Q: The target is bacterial polyhydroxyalkanoic acid synthase: MPAISIKRRHKLDHKKAKAAAEKIARDLNKRFDLAYKWEGDHIAFERPGLSGSMHVGKTDVRLDVELSFLLFALKGPIEQQINKELDALFGKA

The starting antibody Fv, with heavy (HC) and light (LC) chains each numbered sequentially, is: VH: QVQLVQSGAEVKKPGSSVKVSCKASGGNFKNFMFHWVRQAPGQGLEWMGIIFPLMNTAYYNQRFKGRVTITADESTSTAYMELSSLRSEDTAVYYCARTDVIDDDNKGLEVWGQGTLVTVSS VL: DIVMTQTPLSLSVTPGQPASISCRSSQSLVDSQGNTLLHWYLQKPGQSPQLLIYEVSKRASGVPDRFSGSGSGTDFTLKISRVEAEDVGVYYCMQNVDAPGTFGQGTKLEIK

Co-folded model of the target and the binder:
């Protein structure tokens, strides 16, 4: 099971939601060195110690993140930070 | 290859604060997590908290949460630990230690600084 | 907090003889991925701790093969097959499966 699993509703049309998701992916690549790749309606993310995927649905986005065990104490703080990023682009849940 | 160099020993009065620095050289700072561990004279090791500077996220041992602040500065490759409202029982050697998130195995606290003696006396 | 209990707290060994140190945890050290997050450190006199063994049985870089670790669940052992003078110091077990990370009380190893 993923260490962090977040679902966020959105009211964007699907093309705009994917464009917003692409903007997030580029920003995360720049800020946190996260490589990303689209696979259909999913973006796969990867860097050492962290991997995940974002599914861009028609009415929601679903983000699953896997953390290495080296981040054992930081799961909660990392989830909180991810929610802040999602709030900025998709609005609060 | 990677070295952690800490700031020098300090003598403090009760009620004051201390800020210990831990400068990393070598390696890729973006992949580092920094732990702080202290050791009172003649005693064992006590884990204080951790920071992942890239994500600006930290966790504190609840025993110290109200008094401990851990920060990092990527531009100087330095982590910091500040302990406030000092008491005599805070007299200890304070260590920084580093884990590297690149390693797939959990190697625990792989690289350690030399330690910083903080003496709290009235 | 997970309590880590080491035995013995002090050990005096003739050079060339084996040594064994026990560590018991108050709860399982197995994480959700099946890894057992138990580590061993050596603190030589006047020095910072150094990593010896991680994940129960894996030797850190540069650690001689006379050091070995074993165990599972809550019961773990560090063994030194042939103690040498350079092995003196205090040995600590440590867990980081749950926060806060915690250490055993330490086992002081001395040479007779």
């Amino acid at each position: 099971m993923p260490a962090i699993s977040i679902k966020r509703r959105h009211k964007l049309d699907h093309k705009k939601a994917k464009a917003a998701a692409e903007k997030i992916a580029r920003d995360l690549n720049k800020r946190f060195d996260l490589a990303y790749k689209w696979e259909g309606d999913h973006i796969a993310f990867e860097r050492p110690g962290l991997s995940g995927s974002m599914h861009v649905g028609k009415t929601d986005v679903r983000l699953d993140v896997e953390l290495s065990f080296l981040l054992f104490a930081l799961k909660g703080p990392i989830e909180q930070q991810i929610n802040k990023e999602l709030d900025a682009l998709f609005g609060k849940a | 290859q990677v070295q952690l160099v800490q700031s020098g020993a300090e003598v403090k009065k009760p009620g004051s604060s201390v800020k210990v620095s831990c400068k990393a050289s070598g390696g890729n700072f973006k992949n580092f997590m920094f732990h702080w561990v202290r050791q009172a004279p003649g005693q064992g090791l006590e884990w204080m908290g951790i920071i992942f500077p890239l994500m600006n996220t930290a966790y504190y041992n609840q025993r110290f949460k109200g008094r401990v602040t851990i920060t990092a500065d990527e531009s100087t490759s330095t982590a910091y630990m500040e302990l406030s409202s000092l008491r005599s029982e805070d007299t200890a050697v304070y260590y920084c230690a580093r884990t590297d998130v690149i390693d797939d195995d959990n190697k625990g606290l792989e690289v350690w600084g030399q330690g910083t003696l903080v003496t709290v006396s009235s | 907090d997970i309590v880590m209990t080491q035995t013995p707290l002090s050990l005096s060994v003739t050079p060339g003889q084996p040594a064994s140190i026990s560590c018991r945890s108050s709860q399982s050290l197995v994480d959700s991925q099946g890894n057992t997050l138990l580590h061993w450190y050596l603190q030589k006199p006047g020095q910072s701790p150094q990593l010896l063994i991680y994940e129960v049985s894996k030797r850190a870089s540069g650690v001689p093969d006379r050091f070995s670790g074993s165990g599972s669940g809550t019961d773990f052992t560090l063994k030194i097959s042939r103690v040498e003078a350079e092995d003196v110091g205090v040995y600590y077990c440590m867990q980081n499966v749950d926060a806060p990370g915690t250490f055993g009380q330490g086992t002081k190893l001395e040479i007779k």

All structures and outcomes here are computed rather than measured, with each substitution judged by how a structure predictor scores the interface.

What happens in the first round, with LC D98F?

A: LC D98, in CDR-L3, only grazes target F72. Phenylalanine here is expected to reduce affinity, so the starting design remains the incumbent, the best variant so far. The variant cannot be placed reliably on the target, which leaves the cause unclear.

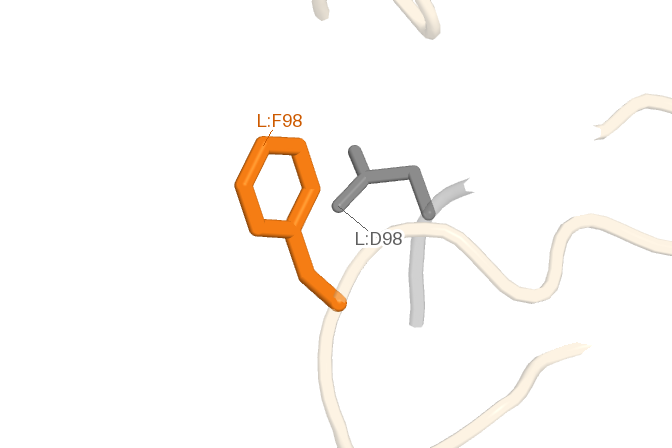
LC D98F, with the old side chain gray and the new one orange; target residues are blue in close-ups, but none is near enough to appear here. Dashes in these pictures mark polar contacts in a single prediction; only those that persist from model to model count as bonds in the text.

Q: What about LC G101Y, in the same loop?

A: LC G101 has no consistent contact with the target. The tyrosine variant is far superior by the score and becomes the incumbent. The new ring rests against target A73, on a helix. Alanine's small side chain leaves room for a large neighbor, so tyrosine probably fills space that glycine leaves empty.

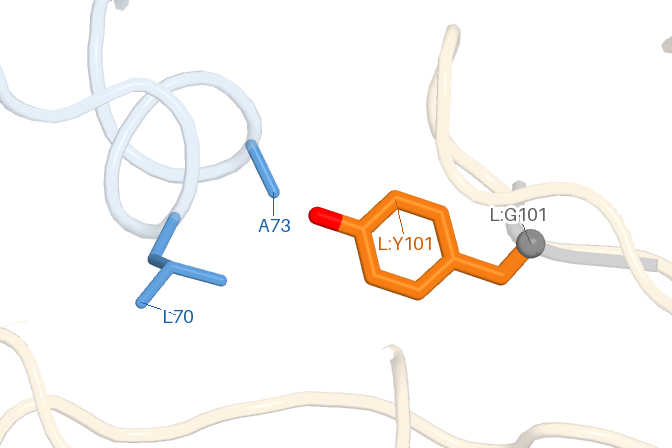
LC G101Y with target L70 and A73.

Q: With that tyrosine carried forward, how does HC M55Y fare?

A: HC M55, in CDR-H2, lies against the hydrophobic target residues F32 and I78. The substitution is expected to reduce affinity sharply and is dropped. No dependable binding arrangement emerges, but a plausible reading is that flexible methionine fits a space that cannot take a rigid ring with a polar tip.

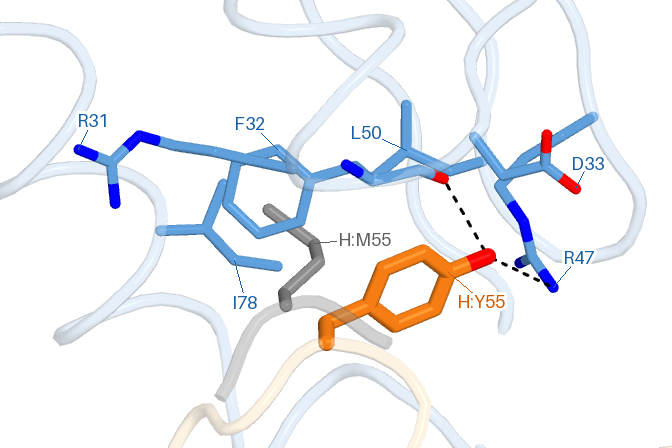
HC M55Y with target R31, F32, D33, R47, L50 and I78.

Q: And LC Y101I?

A: This replaces the ring that meets target A73. The result is far inferior by the score, so tyrosine stays. The modelled complex is too uncertain to assign new contacts. Hydrophobicity alone seems insufficient here, perhaps because the shorter, branched isoleucine lacks tyrosine's reach and flat face.

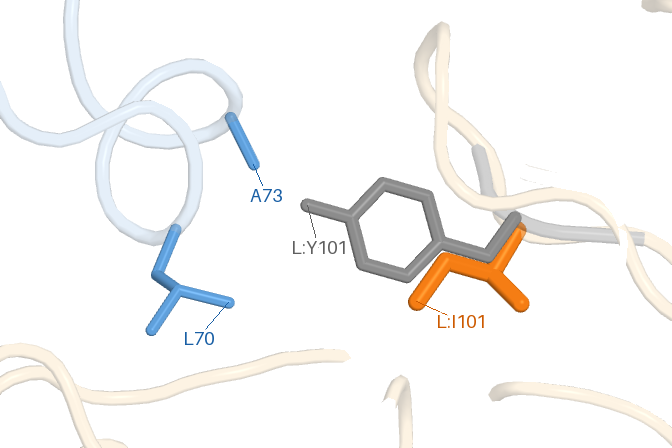
LC Y101I laid onto the earlier design's pose, with target L70 and A73.

Q: What does LC N96D do?

A: In the incumbent, LC N96 of CDR-L3 touches target F69. Aspartate is expected to reduce affinity and is not kept. It makes no lasting target contact, and HC N106 also loses touch with target F69. Since the side chain hardly changes in size, the likely problem is a negative charge beside a nonpolar ring.

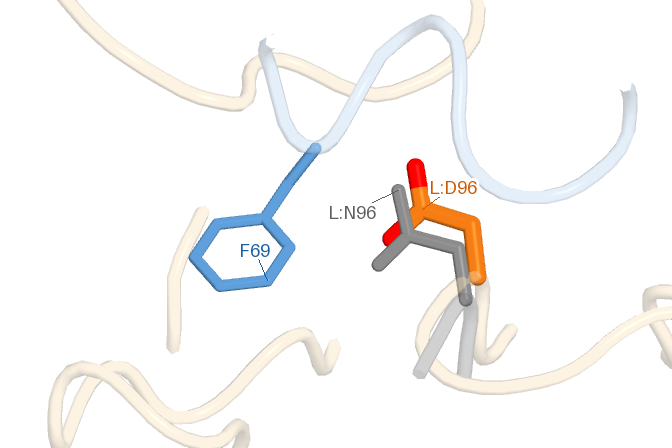
LC N96D with target F69.

Q: How about the opposite exchange in CDR-H3, HC D103N?

A: HC D103 makes only glancing contact with target L70. Predicted affinity is essentially unchanged, and the incumbent stands. The asparagine has no regular partner on the target, while HC L54, T57 and V101 lose contact with target R47, L74 and P48, respectively. Those losses are not reflected in the outcome, and the charge at this peripheral position appears to matter little.

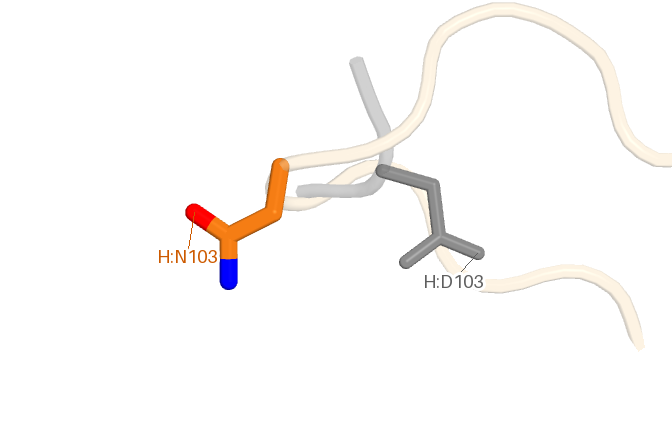
HC D103N with the old binder laid onto the new pose and no target residue close enough to draw.

Q: What comes of LC L37R?

A: LC L37, in CDR-L1, sits against target F69. The arginine variant is about level by the score, so leucine stays. Arginine still meets target F69, which gains a contact with LC V97 and loses one with HC N106. The hydrocarbon stretch of arginine may stand in for leucine, or its charged end may interact with the ring.

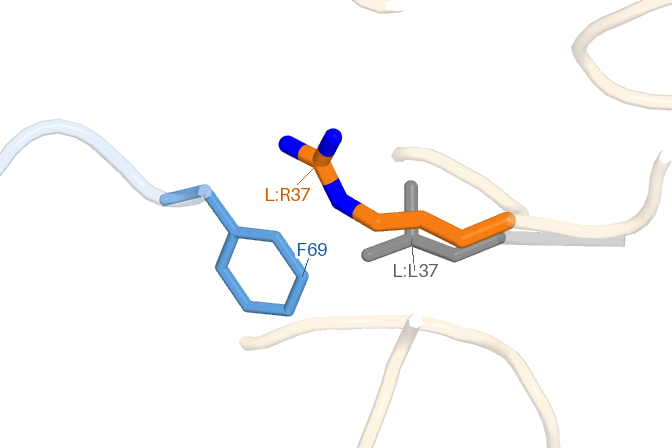
LC L37R with target F69.

Q: Where does HC Y59I rank?

A: HC Y59, in CDR-H2, contacts target A73. Isoleucine is expected to leave affinity about where it is, and is not adopted. It reaches target A73, L74 and P77, but other contacts lapse: HC T57 with target L74, LC L37 with target F69, and LC A99 with target A73. The local gain may be cancelled by the losses elsewhere, so a substitution is best read across the whole interface.

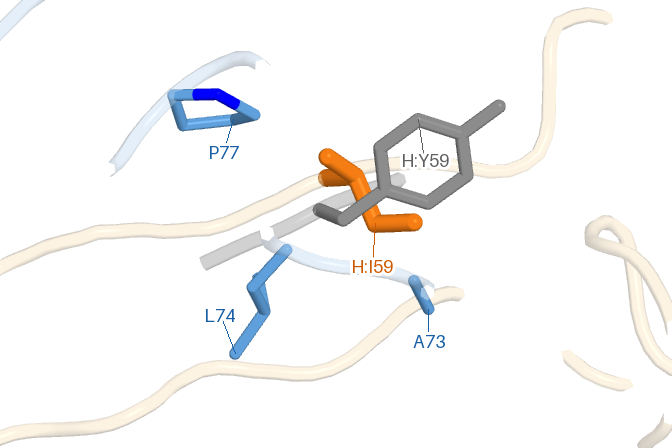
HC Y59I with target A73, L74 and P77.

Q: What happens with LC L37F?

A: The leucine's partner is again target F69. Phenylalanine is expected to enhance affinity, and it joins LC Y101 in a new incumbent. It keeps the same partner, while HC T57 loses target L74 and HC V101 loses target P48, so the contacts alone do not explain the gain. An aromatic ring may simply fit against target F69 better than leucine or arginine does.

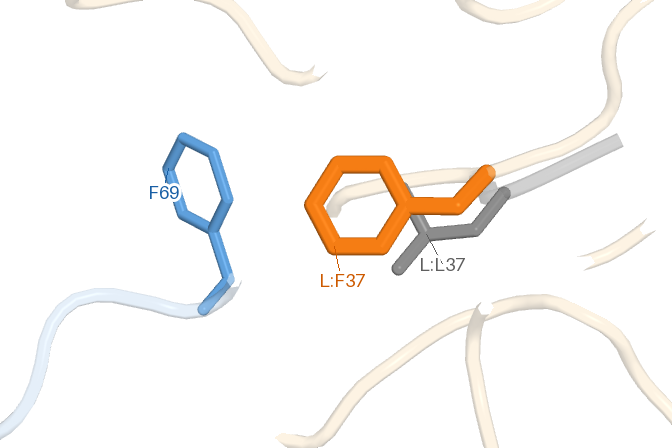
LC L37F with target F69.

Q: On that background, what is the effect of HC N106H?

A: HC N106, in CDR-H3, touches target F69 and L70. Histidine is inferior by the score, and asparagine is retained. The new ring keeps target F69 but loses L70, although HC T57 and V101 regain target L74 and P48. The bulkier side chain may sit less comfortably against this helix.

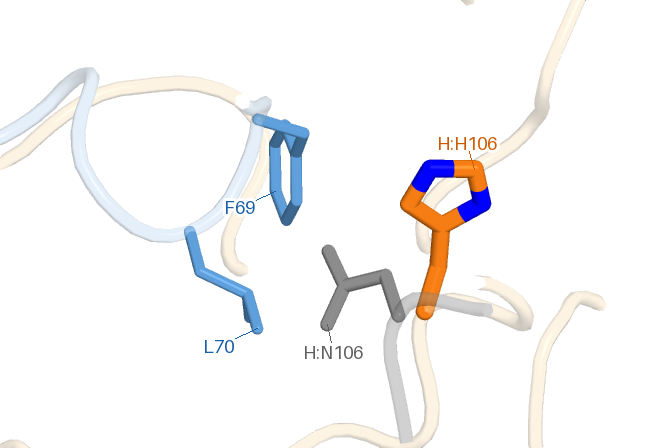
HC N106H with target F69 and L70.

Q: And next door, HC D105L?

A: HC D105 only brushes target F69 and L70. Leucine is expected to reduce affinity greatly, so the incumbent holds. It makes just a faint contact with target L70. Elsewhere, HC I102 loses target P48, while HC K30, T57 and V101 pick up target D33, I78 and G49, respectively. These shifts do not readily account for so large a drop. The aspartate may help shape CDR-H3, or suit a water-exposed position better than leucine.

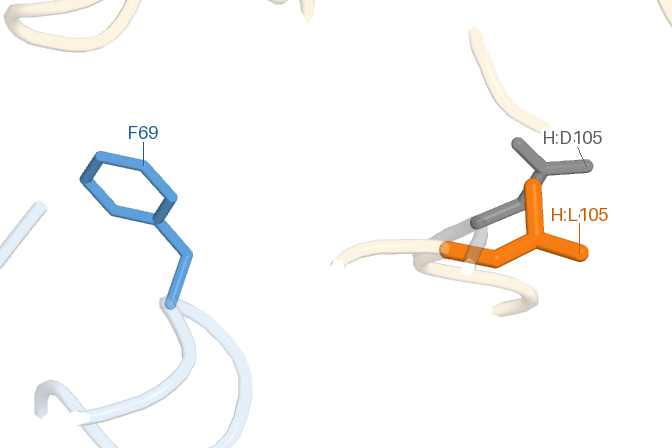
HC D105L with target F69.

Q: How does the round with HC T57V go?

A: HC T57, in CDR-H2, rests on target P77. The valine variant is superior by the score and takes over as incumbent. Valine touches both target L74 and P77, and HC V101 gains target P48 and G49. Meanwhile HC M55 loses target L50, and HC T99 and N106 lose target L70. Valine has nearly threonine's shape, with a methyl in place of the hydroxyl, which probably suits this nonpolar helix surface without crowding it.

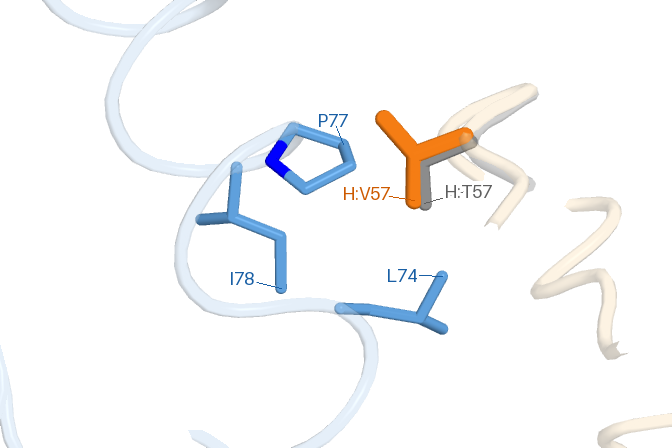
HC T57V with target L74, P77 and I78.

Q: What about HC I50W?

A: HC I50, also in CDR-H2, lies against target L74. Tryptophan is far inferior by the score and is discarded. The prediction offers no trustworthy placement from which to read contacts. The much larger side chain may overfill a spot where isoleucine already meets the target.

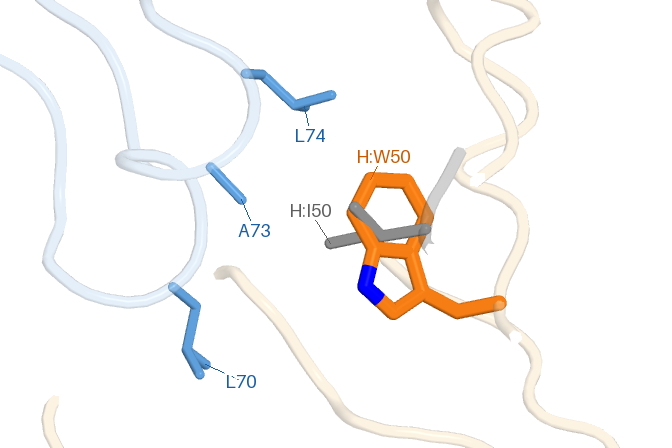
HC I50W with target L70, A73 and L74.

Q: What follows from HC A58E?

A: HC A58, in the same loop, is in marginal contact with target L74 and P77. Glutamate is expected to reduce affinity by a wide margin, so alanine stays. The new side chain finds no stable partner. The hydrogen bond from the HC K30 backbone to target R47 disappears, and LC Q33 forms one to the backbone of target M1. Such distant changes suggest that a longer, charged residue near this nonpolar surface shifts how the antibody sits.

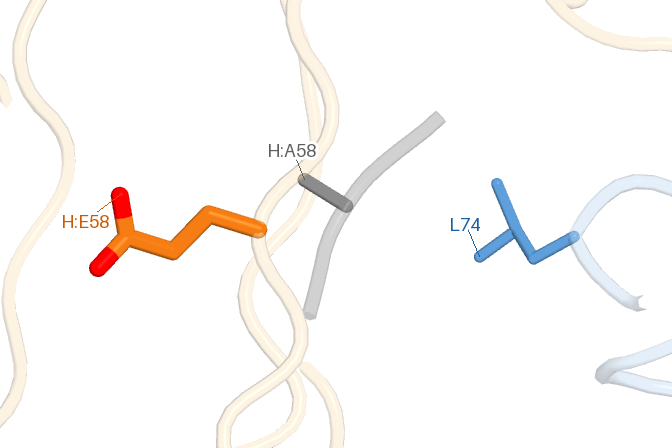
HC A58E with target L74.

Q: How does HC L54D compare with the incumbent?

A: HC L54, in CDR-H2, leans on target F32 and R47. The aspartate variant is inferior by the score and is not carried forward. It forms a salt bridge with target R47, but gives up target F32 and comes against the like-charged target D33. HC K30 gains a salt bridge with target D33, and HC F52 and M55 now touch target R47. However, HC K30 and N31 lose their hydrogen bonds to that arginine, and HC V101 loses target G49. The salt bridges apparently fail to repay the repulsion, the lost hydrogen bonds and the lost hydrophobic contact.

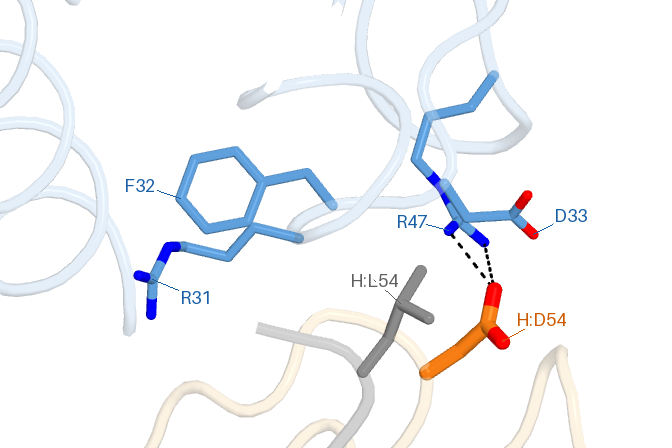
HC L54D with target R31, F32, D33 and R47.

Q: Which variant ranks highest overall?

A: The one combining LC G101Y, LC L37F and HC T57V. It is far superior to the start by the score, and its interface is predicted with confidence. Its sequence is: VH: QVQLVQSGAEVKKPGSSVKVSCKASGGNFKNFMFHWVRQAPGQGLEWMGIIFPLMNVAYYNQRFKGRVTITADESTSTAYMELSSLRSEDTAVYYCARTDVIDDDNKGLEVWGQGTLVTVSS VL: DIVMTQTPLSLSVTPGQPASISCRSSQSLVDSQGNTFLHWYLQKPGQSPQLLIYEVSKRASGVPDRFSGSGSGTDFTLKISRVEAEDVGVYYCMQNVDAPYTFGQGTKLEIK

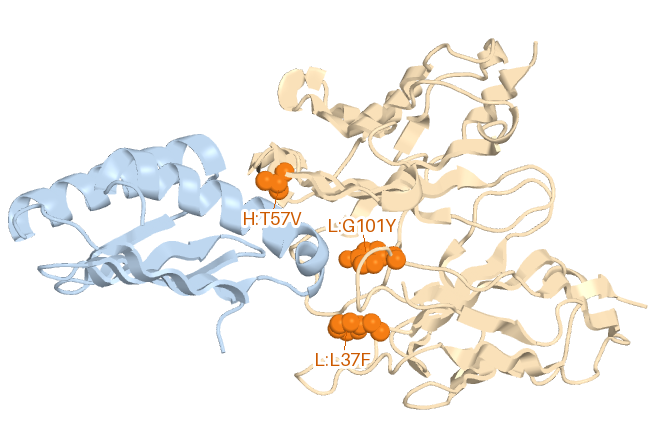
The whole final complex, with the target pale blue, the binder pale orange and the side chains that differ from the start as orange spheres.

Q: What does this target want from a binder?

A: The predictions favor a closely fitted, mostly hydrophobic surface over the target's helical residues from F69 to I78. On the light chain, that means aromatic rings: LC F37 against target F69, and LC Y101 joining LC A99 at target A73. On the heavy chain, it means moderate aliphatic side chains: HC I50 at target L74, HC V57 at target L74 and P77, HC L54 at target F32, and flexible HC M55 at target F32 and I78.

The modelled interface also rests on HC M33 and F52 around target L71, HC V101 and I102 at target P48, and hydrogen bonds from HC N31 and the HC K30 backbone to target R47. No round varies those positions, so their best side chains remain open.

The predictions disfavor large rings at HC 50 and 55, and new negative charges at LC 96, HC 54 and HC 58. They also favor keeping HC N106, as well as LC D98 and HC D105, where hydrophobic replacements rank lower even though the aspartates hardly meet the target.